# A nanobody at the surface of a cupin

The target was a cupin from Actinomycetota, possibly a single domain of the protein: MKPELKSLDEPDQTPDLPRSIVQVVTLDGHSIMRLELEEGWRWSNDWRPVVKTASCRVPHDGLILSGTLHFEMDDGSSIDCTPGTVYSIPAGHDAWVVGAEPVRAIHWSHPSSK

The starting nanobody (VHH), numbered sequentially along its chain, was: QVQLVESGGGSVQAGGSLRLSCAASGSTSSIQVFGWFRQAPGKEREGVAALNAKTGSTYYANSVKGRFTVSLDNAKNTVYLQMNSLKPEDTALYYCAAAIMFIGGGGFELEGAYWGQGTQVTVSA

This is the structural model for those sequences.
Amino acid sequence: MKPELKSLDEPDQTPDLPRSIVQVVTLDGHSIMRLELEEGWRWSNDWRPVVKTASCRVPHDGLILSGTLHFEMDDGSSIDCTPGTVYSIPAGHDAWVVGAEPVRAIHWSHPSSK
Amino acid sequence: QVQLVESGGGSVQAGGSLRLSCAASGSTSSIQVFGWFRQAPGKEREGVAALNAKTGSTYYANSVKGRFTVSLDNAKNTVYLQMNSLKPEDTALYYCAAAIMFIGGGGFELEGAYWGQGTQVTVSA
């Protein structure tokens, strides 16, 4: 594998999703995204009408840079993710911004080993 | 709503080639990515290739790199998968997908995806 360089300021994808800015780069076999989520953002309110699944089906690992992002898994378990926390979220969840501060986060996909 | 219709599947001997087509129709303005997936009996569906409709960038599973090519004809709203040097392990039901976002990595994840009904590809030894 050779080194690869991409910038989130020149993203490969900028999907038009409500109440957010989403910037995605894909490096040989995995994606990294920067998210900015508005105060009051909730996946089930804002993204579900466009994504059209009952809950978010994308597993992701992430890091909160600012704000607090709450995850509620389909099984009812939940966590609050605060700045500096690193988390791993399985497929099947809802999420929302807690409090008045917008969320800034980095999410990344797991590389496929196969 | 987006409708996807695959065609071009069939039977071929190992080493042969097939070209799959996927015609997209309906409200495609939010679609940024097309993808090809496959599912063999008794196995999980796996991503094969994806194409960013805005930039033309392409992504391939390691098992098909150098053998398969995904492309898009914007005038016809049709996505193609050219499959060369086919192997028996490529035998599967092949699905076209159209989505808002592609997330690479473990499963070729798509957000906001519409799916076709699939077209069978059978590669005999």

Nothing was tested at the bench, so all structures and effects on binding are computed predictions.

## CDR3 beside the target's V50 and V51

The starting design served as the first template, the best design so far, on which each mutation was made and against which it was judged. The first trial was G112E, at a CDR3 glycine that grazed V50 and V51 in a target helix. The calculation disfavored it. The variant could not be placed on the target with confidence, perhaps because a charged side chain suited the nonpolar valines poorly, or because there was no room for one.

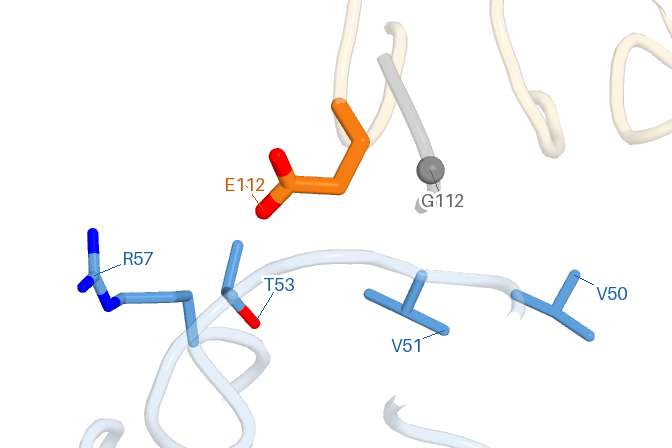
G112E near target V50, V51, T53 and R57, with the old side chain in gray, the new one in orange and the target's residues in blue. In every panel, a dashed line is a polar contact in that particular model; the text counts only contacts that most of the models share.

G112V offered those lightly touched valines a nonpolar partner. It too was disfavored, and no reliable binding arrangement emerged. Charge alone therefore seemed an insufficient explanation for the glutamate result.

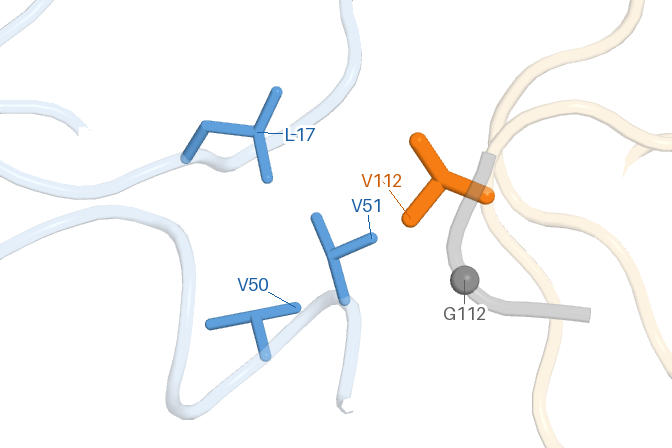
G112V near target L17, V50 and V51.

G112F put an aromatic ring where the glycine had brushed the helix. The calculation disfavored the mutation and left the nanobody's placement uncertain. A ring can cover hydrophobic surface, but it needs space that this position may have lacked.

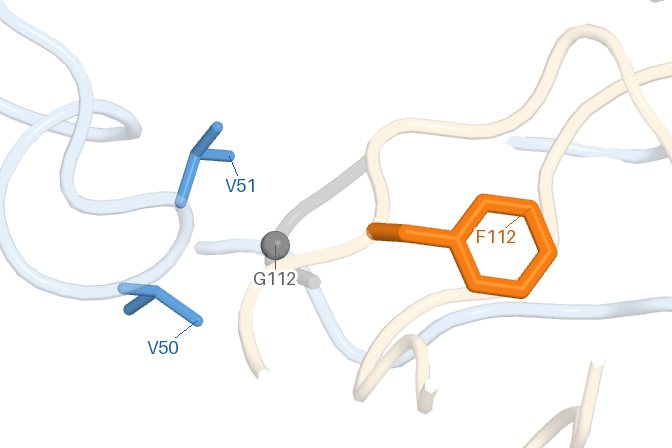
G112F, laid onto the template's pose, beside target V50 and V51.

## The binder's loops along T26, the Q13 loop and the V50 region

In CDR2, Y59I replaced a tyrosine that rested against target T26, a strand residue. This trial was disfavored by the calculation. No dependable model of the complex resulted. Isoleucine is hydrophobic but has neither a flat ring nor a hydroxyl, and either might have mattered.

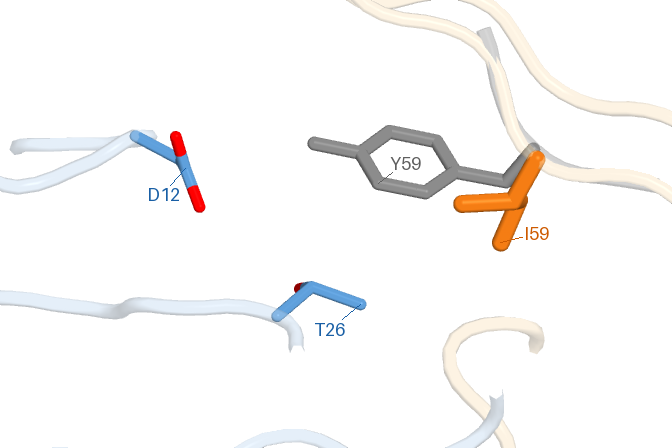
Y59I, laid onto the template's pose, with target D12 and T26.

Q32N shortened a CDR1 glutamine that lightly touched the target loop at T14, P15 and D16. The calculation was essentially indifferent, and the template kept Q32. Asparagine retained only a glancing contact with P15, suggesting that glutamine's extra reach contributed little at this stage.

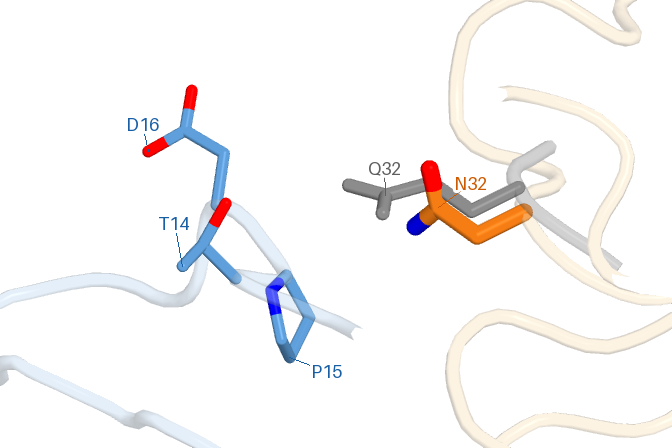
Q32N beside target T14, P15 and D16.

F102W enlarged a CDR3 residue whose backbone formed a hydrogen bond with target Q13. The mutation was neither favored nor disfavored and was not carried forward. Tryptophan kept that bond and added packing against target T26, while binder G104 lost its backbone hydrogen bond to target S109. The gain and the loss may have offset each other.

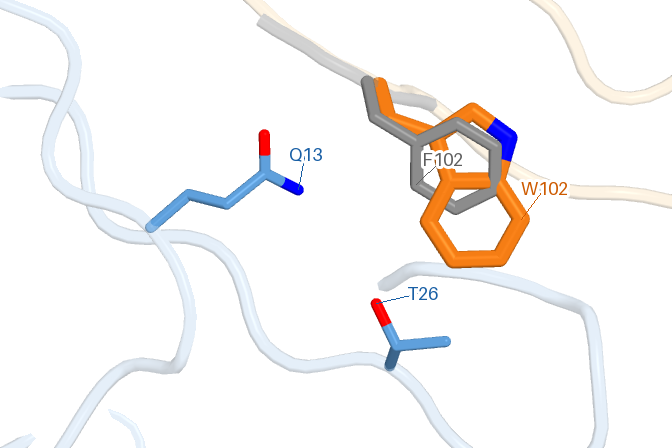
F102W with target Q13 and T26.

G112A added just a methyl group to the glycine skirting target V50 and V51. The calculation disfavored even this small addition, and the bound arrangement was again uncertain. The result pointed to a need for glycine itself, which fits very tight spaces and adopts backbone angles that strain other residues.

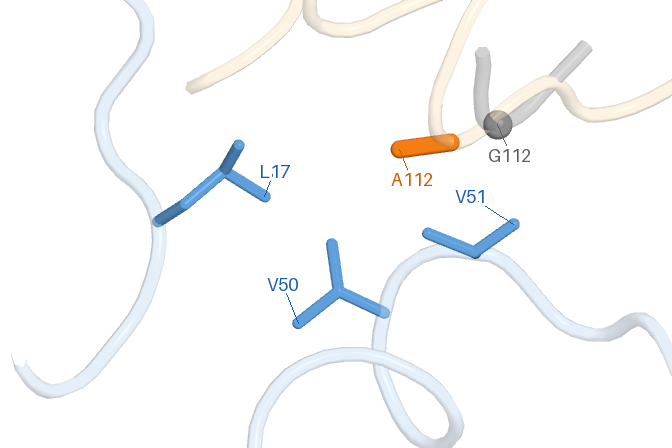
G112A near target L17, V50 and V51.

Y59N exchanged the ring lying on target T26 for a small polar amide. It was disfavored, with no trustworthy placement of the nanobody. Hydrogen-bonding capacity on a short side chain apparently could not stand in for tyrosine.

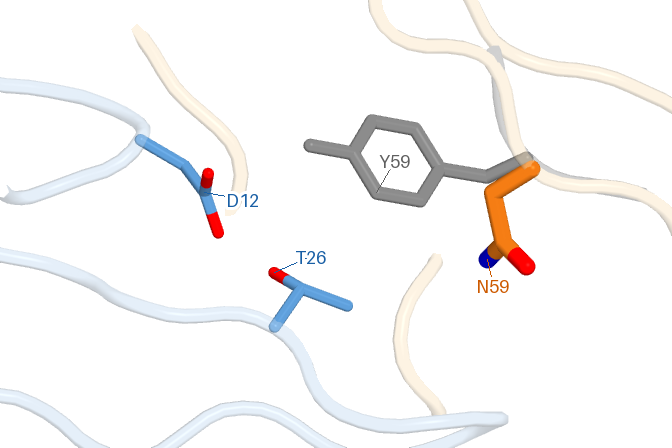
Y59N, laid onto the template's pose, with target D12 and T26.

G112N placed asparagine at the glycine's faint contact with target V50 and V51. The calculation disfavored it, and the complex could not be modelled confidently. Asparagine tolerates some of the backbone angles typical of glycine, so crowding was a plausible cause, although a conformation open only to glycine remained possible.

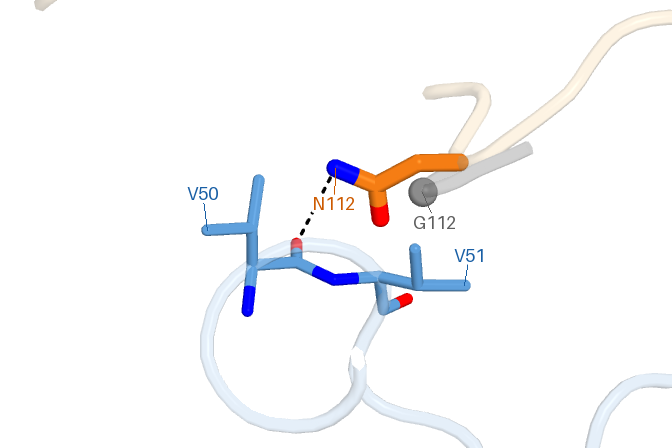
G112N beside target V50 and V51.

At the end of CDR3, Y114N removed a ring that lay against target K52. The computed outcome was about even, and Y114 stayed. Asparagine made no lasting contact with the target, which suggested that the packing against this flexible lysine was dispensable.

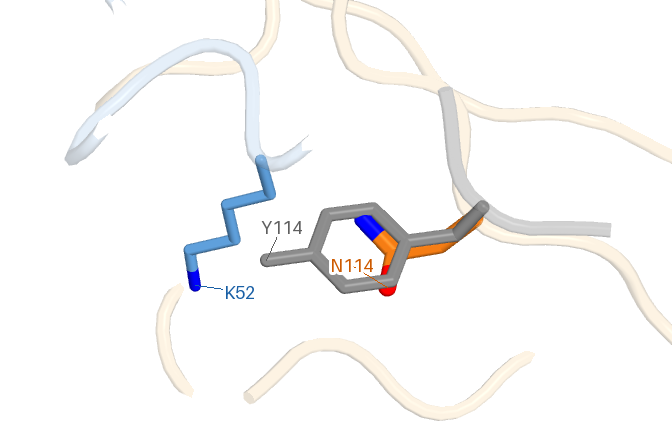
Y114N with target K52.

## CDR3 and CDR2 around the target's S31, T26 and V58

G104L gave a side chain to a CDR3 glycine whose backbone hydrogen-bonded to target S31 and S109. The calculation favored it, and the variant became the template. Leucine preserved those bonds, paired backbone to backbone with S31, and nestled against target T26, G29 and H30. Binder I103 also gained packing on target S31, while binder I100 lost its contact with target V50. Leucine probably occupied space that glycine had left empty, and its less flexible backbone may have steadied the loop against the target strand.

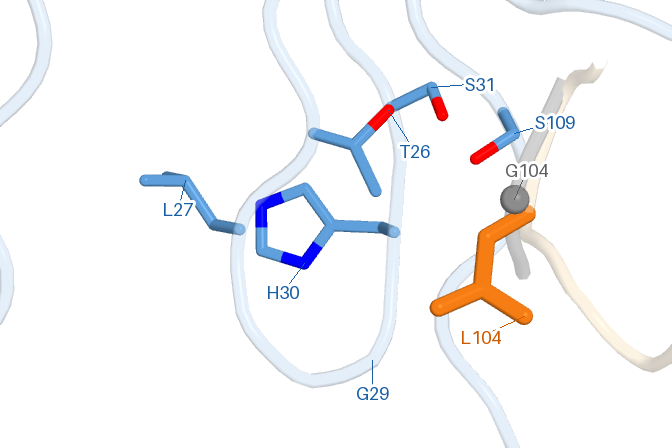
G104L among target T26, L27, G29, H30, S31 and S109.

On this template, Y59V substituted a short, branched side chain for the tyrosine against target T26. The mutation was disfavored. Valine had no persistent contact with the target, presumably because it could not reach as far as the ring. Binder I100 regained its packing on target V50, but that evidently did not compensate.

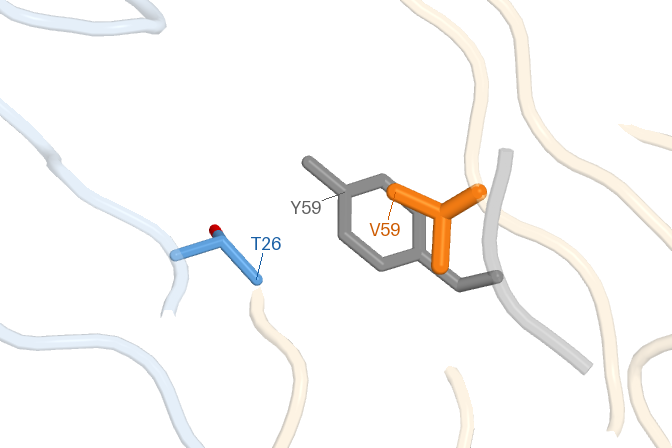
Y59V beside target T26.

E111Q removed the charge from a CDR3 glutamate packed against target V51 and V58. Favored by the calculation, it joined G104L in the template. Glutamine touched the same valines, and binder I100 again met target V50. A neutral amide is generally easier to withdraw from water than a carboxylate, so it probably sat more comfortably on this nonpolar patch while keeping nearly the same shape.

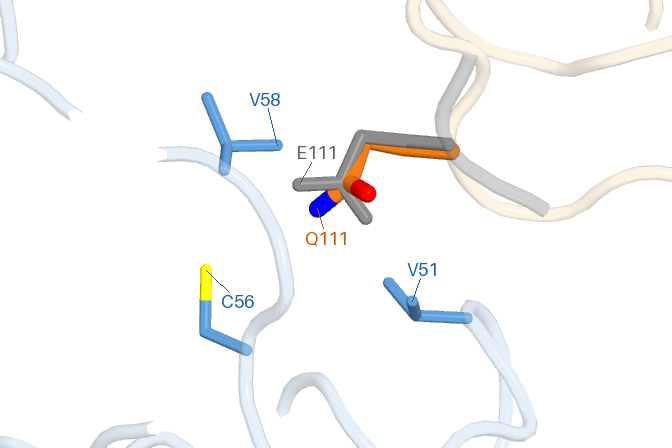
E111Q with target V51, C56 and V58.

F102G stripped the ring from the CDR3 residue whose backbone bonded to target Q13. The calculation showed no clear preference, so F102 was retained. The hydrogen bond survived, as it had with tryptophan, suggesting that this position worked mainly through its backbone. Binder L104, however, lost its packing on target T26, G29 and H30 at no evident cost, so that packing alone may not have explained leucine's advantage.

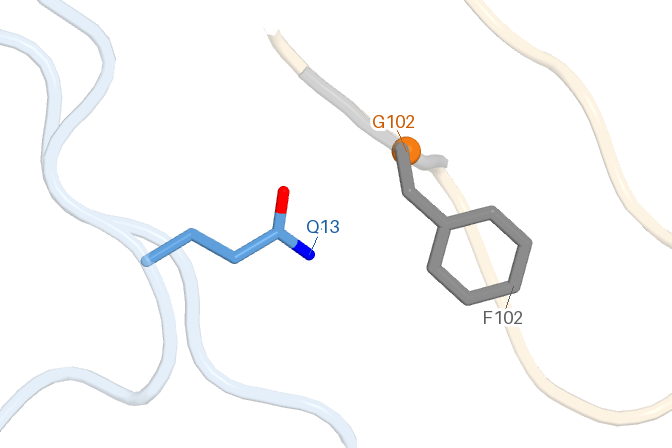
F102G beside target Q13.

Y59K put a flexible, positively charged side chain in place of the ring on target T26. The calculation strongly disfavored it. Lysine only skimmed T26, and contacts also disappeared in CDR3: I103 no longer packed against target M33, and G106 lost its backbone hydrogen bond with the backbone of target H110. Losses in another loop suggested that the mutation had disturbed the seating of the nanobody more widely.

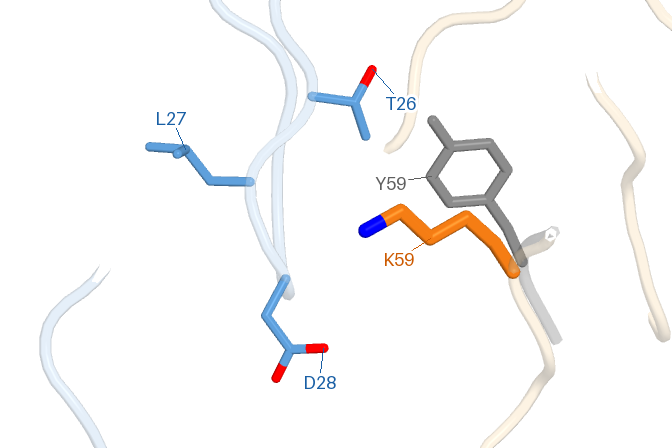
Y59K near target T26, L27 and D28.

L104S introduced a small polar residue where leucine packed against target T26, G29 and H30 and bonded through its backbone to S31 and S109. This trial was disfavored. Serine kept the hydrogen bonds but packed only against H30. Binder G106 lost its backbone bond with target H110 and binder Q111 lost its packing on target V51, although binder Y114 gained contact with target K52. The backbone bonds at position 104 were thus apparently insufficient, and leucine's bulk may have helped to position the rest of CDR3.

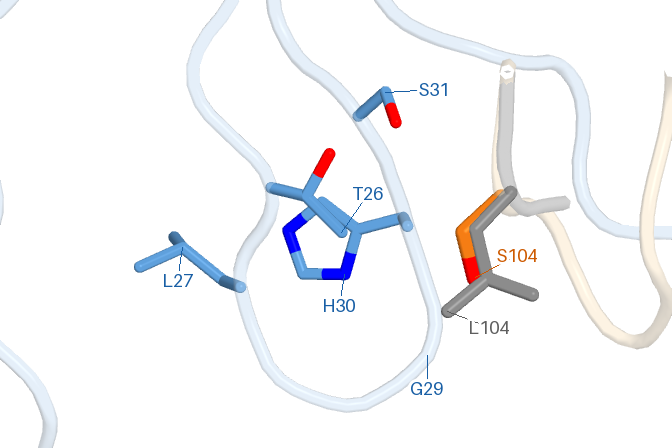
L104S among target T26, L27, G29, H30 and S31.

With Y59D, a short acidic side chain replaced the tyrosine lying on target T26. The calculation disfavored the exchange. Aspartate made only marginal contact with T26. Nonpolar, polar, basic and acidic replacements had now all fallen short, and the simplest shared explanation was the loss of tyrosine's broad ring and the hydroxyl at its tip.

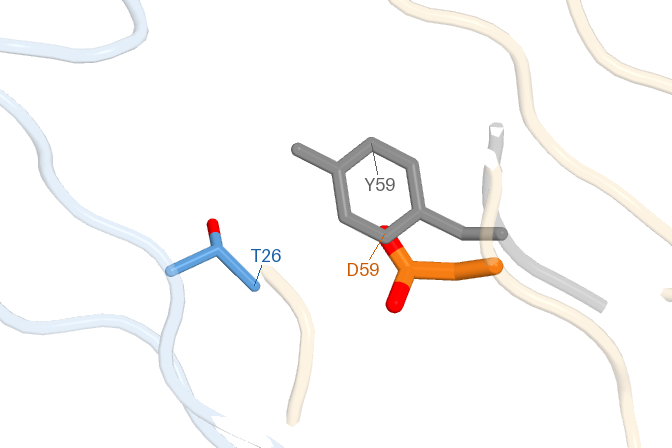
Y59D beside target T26.

## CDR2 at the target's D12

N52L replaced a CDR2 asparagine that hydrogen-bonded to the backbone of target D12. The mutation was strongly favored by the calculation and entered the template. Leucine gave up that bond and packed against target D12 and Q13, while binder K54 gained a hydrogen bond to the backbone of target P11. A surface hydrogen bond competes with water and often yields little, whereas even polar residues offer carbon atoms for a leucine to lean on. The gain may have come from this packing, from the new K54 bond, or from both.

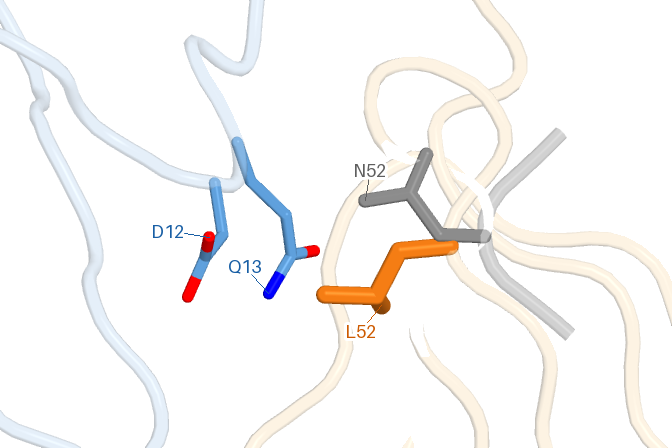
N52L with target D12 and Q13.

## The interface as a whole

The best design was N52L+G104L+E111Q, which the calculation strongly favored over the start.

Its sequence was: QVQLVESGGGSVQAGGSLRLSCAASGSTSSIQVFGWFRQAPGKEREGVAALLAKTGSTYYANSVKGRFTVSLDNAKNTVYLQMNSLKPEDTALYYCAAAIMFILGGGFELQGAYWGQGTQVTVSA

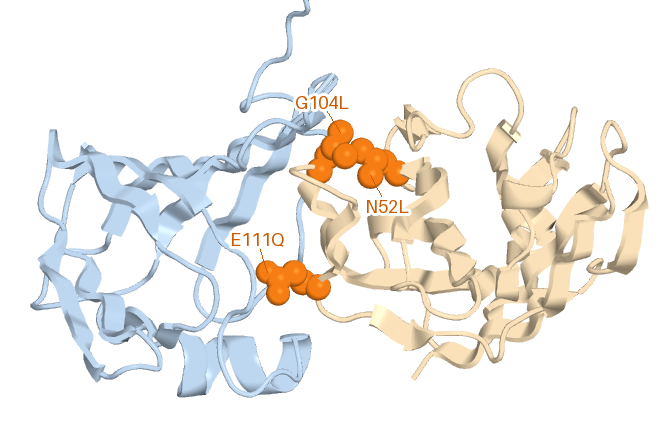
The whole final complex, with the target in pale blue, the binder in pale orange and the side chains that differ from the start as orange spheres.

Its interface was predicted with confidence. Binder Q32, L52, K54, T55, M101 and F102 lined the target loop from P11 to P15, with M101 also reaching target M33. Binder Y59 lay on target T26 and hydrogen-bonded to its backbone and to target K6, whose positive charge might help explain why Y59K fared so poorly. Binder I103 and L104 met the target strand at S31. Binder I100 covered target L17 and V50, while Q111 rested on target V51 and V58.

For this target, the predictions favored leucine at binder position 52 against the D12–Q13 loop, leucine at 104 with its backbone bonded to target S31 and S109, and a neutral amide over an acid at 111 beside the target's valines. They favored keeping tyrosine at 59, although no other aromatic residue was tried there, and glycine at 112, where even alanine was disfavored. Binder positions 32, 102 and 114 tolerated the mutations tried, with 102 keeping its backbone bond to target Q13 throughout. The changes to avoid, by these predictions, were adding a side chain at 112, replacing Y59 with a nonaromatic residue, and shrinking L104 to serine or glycine.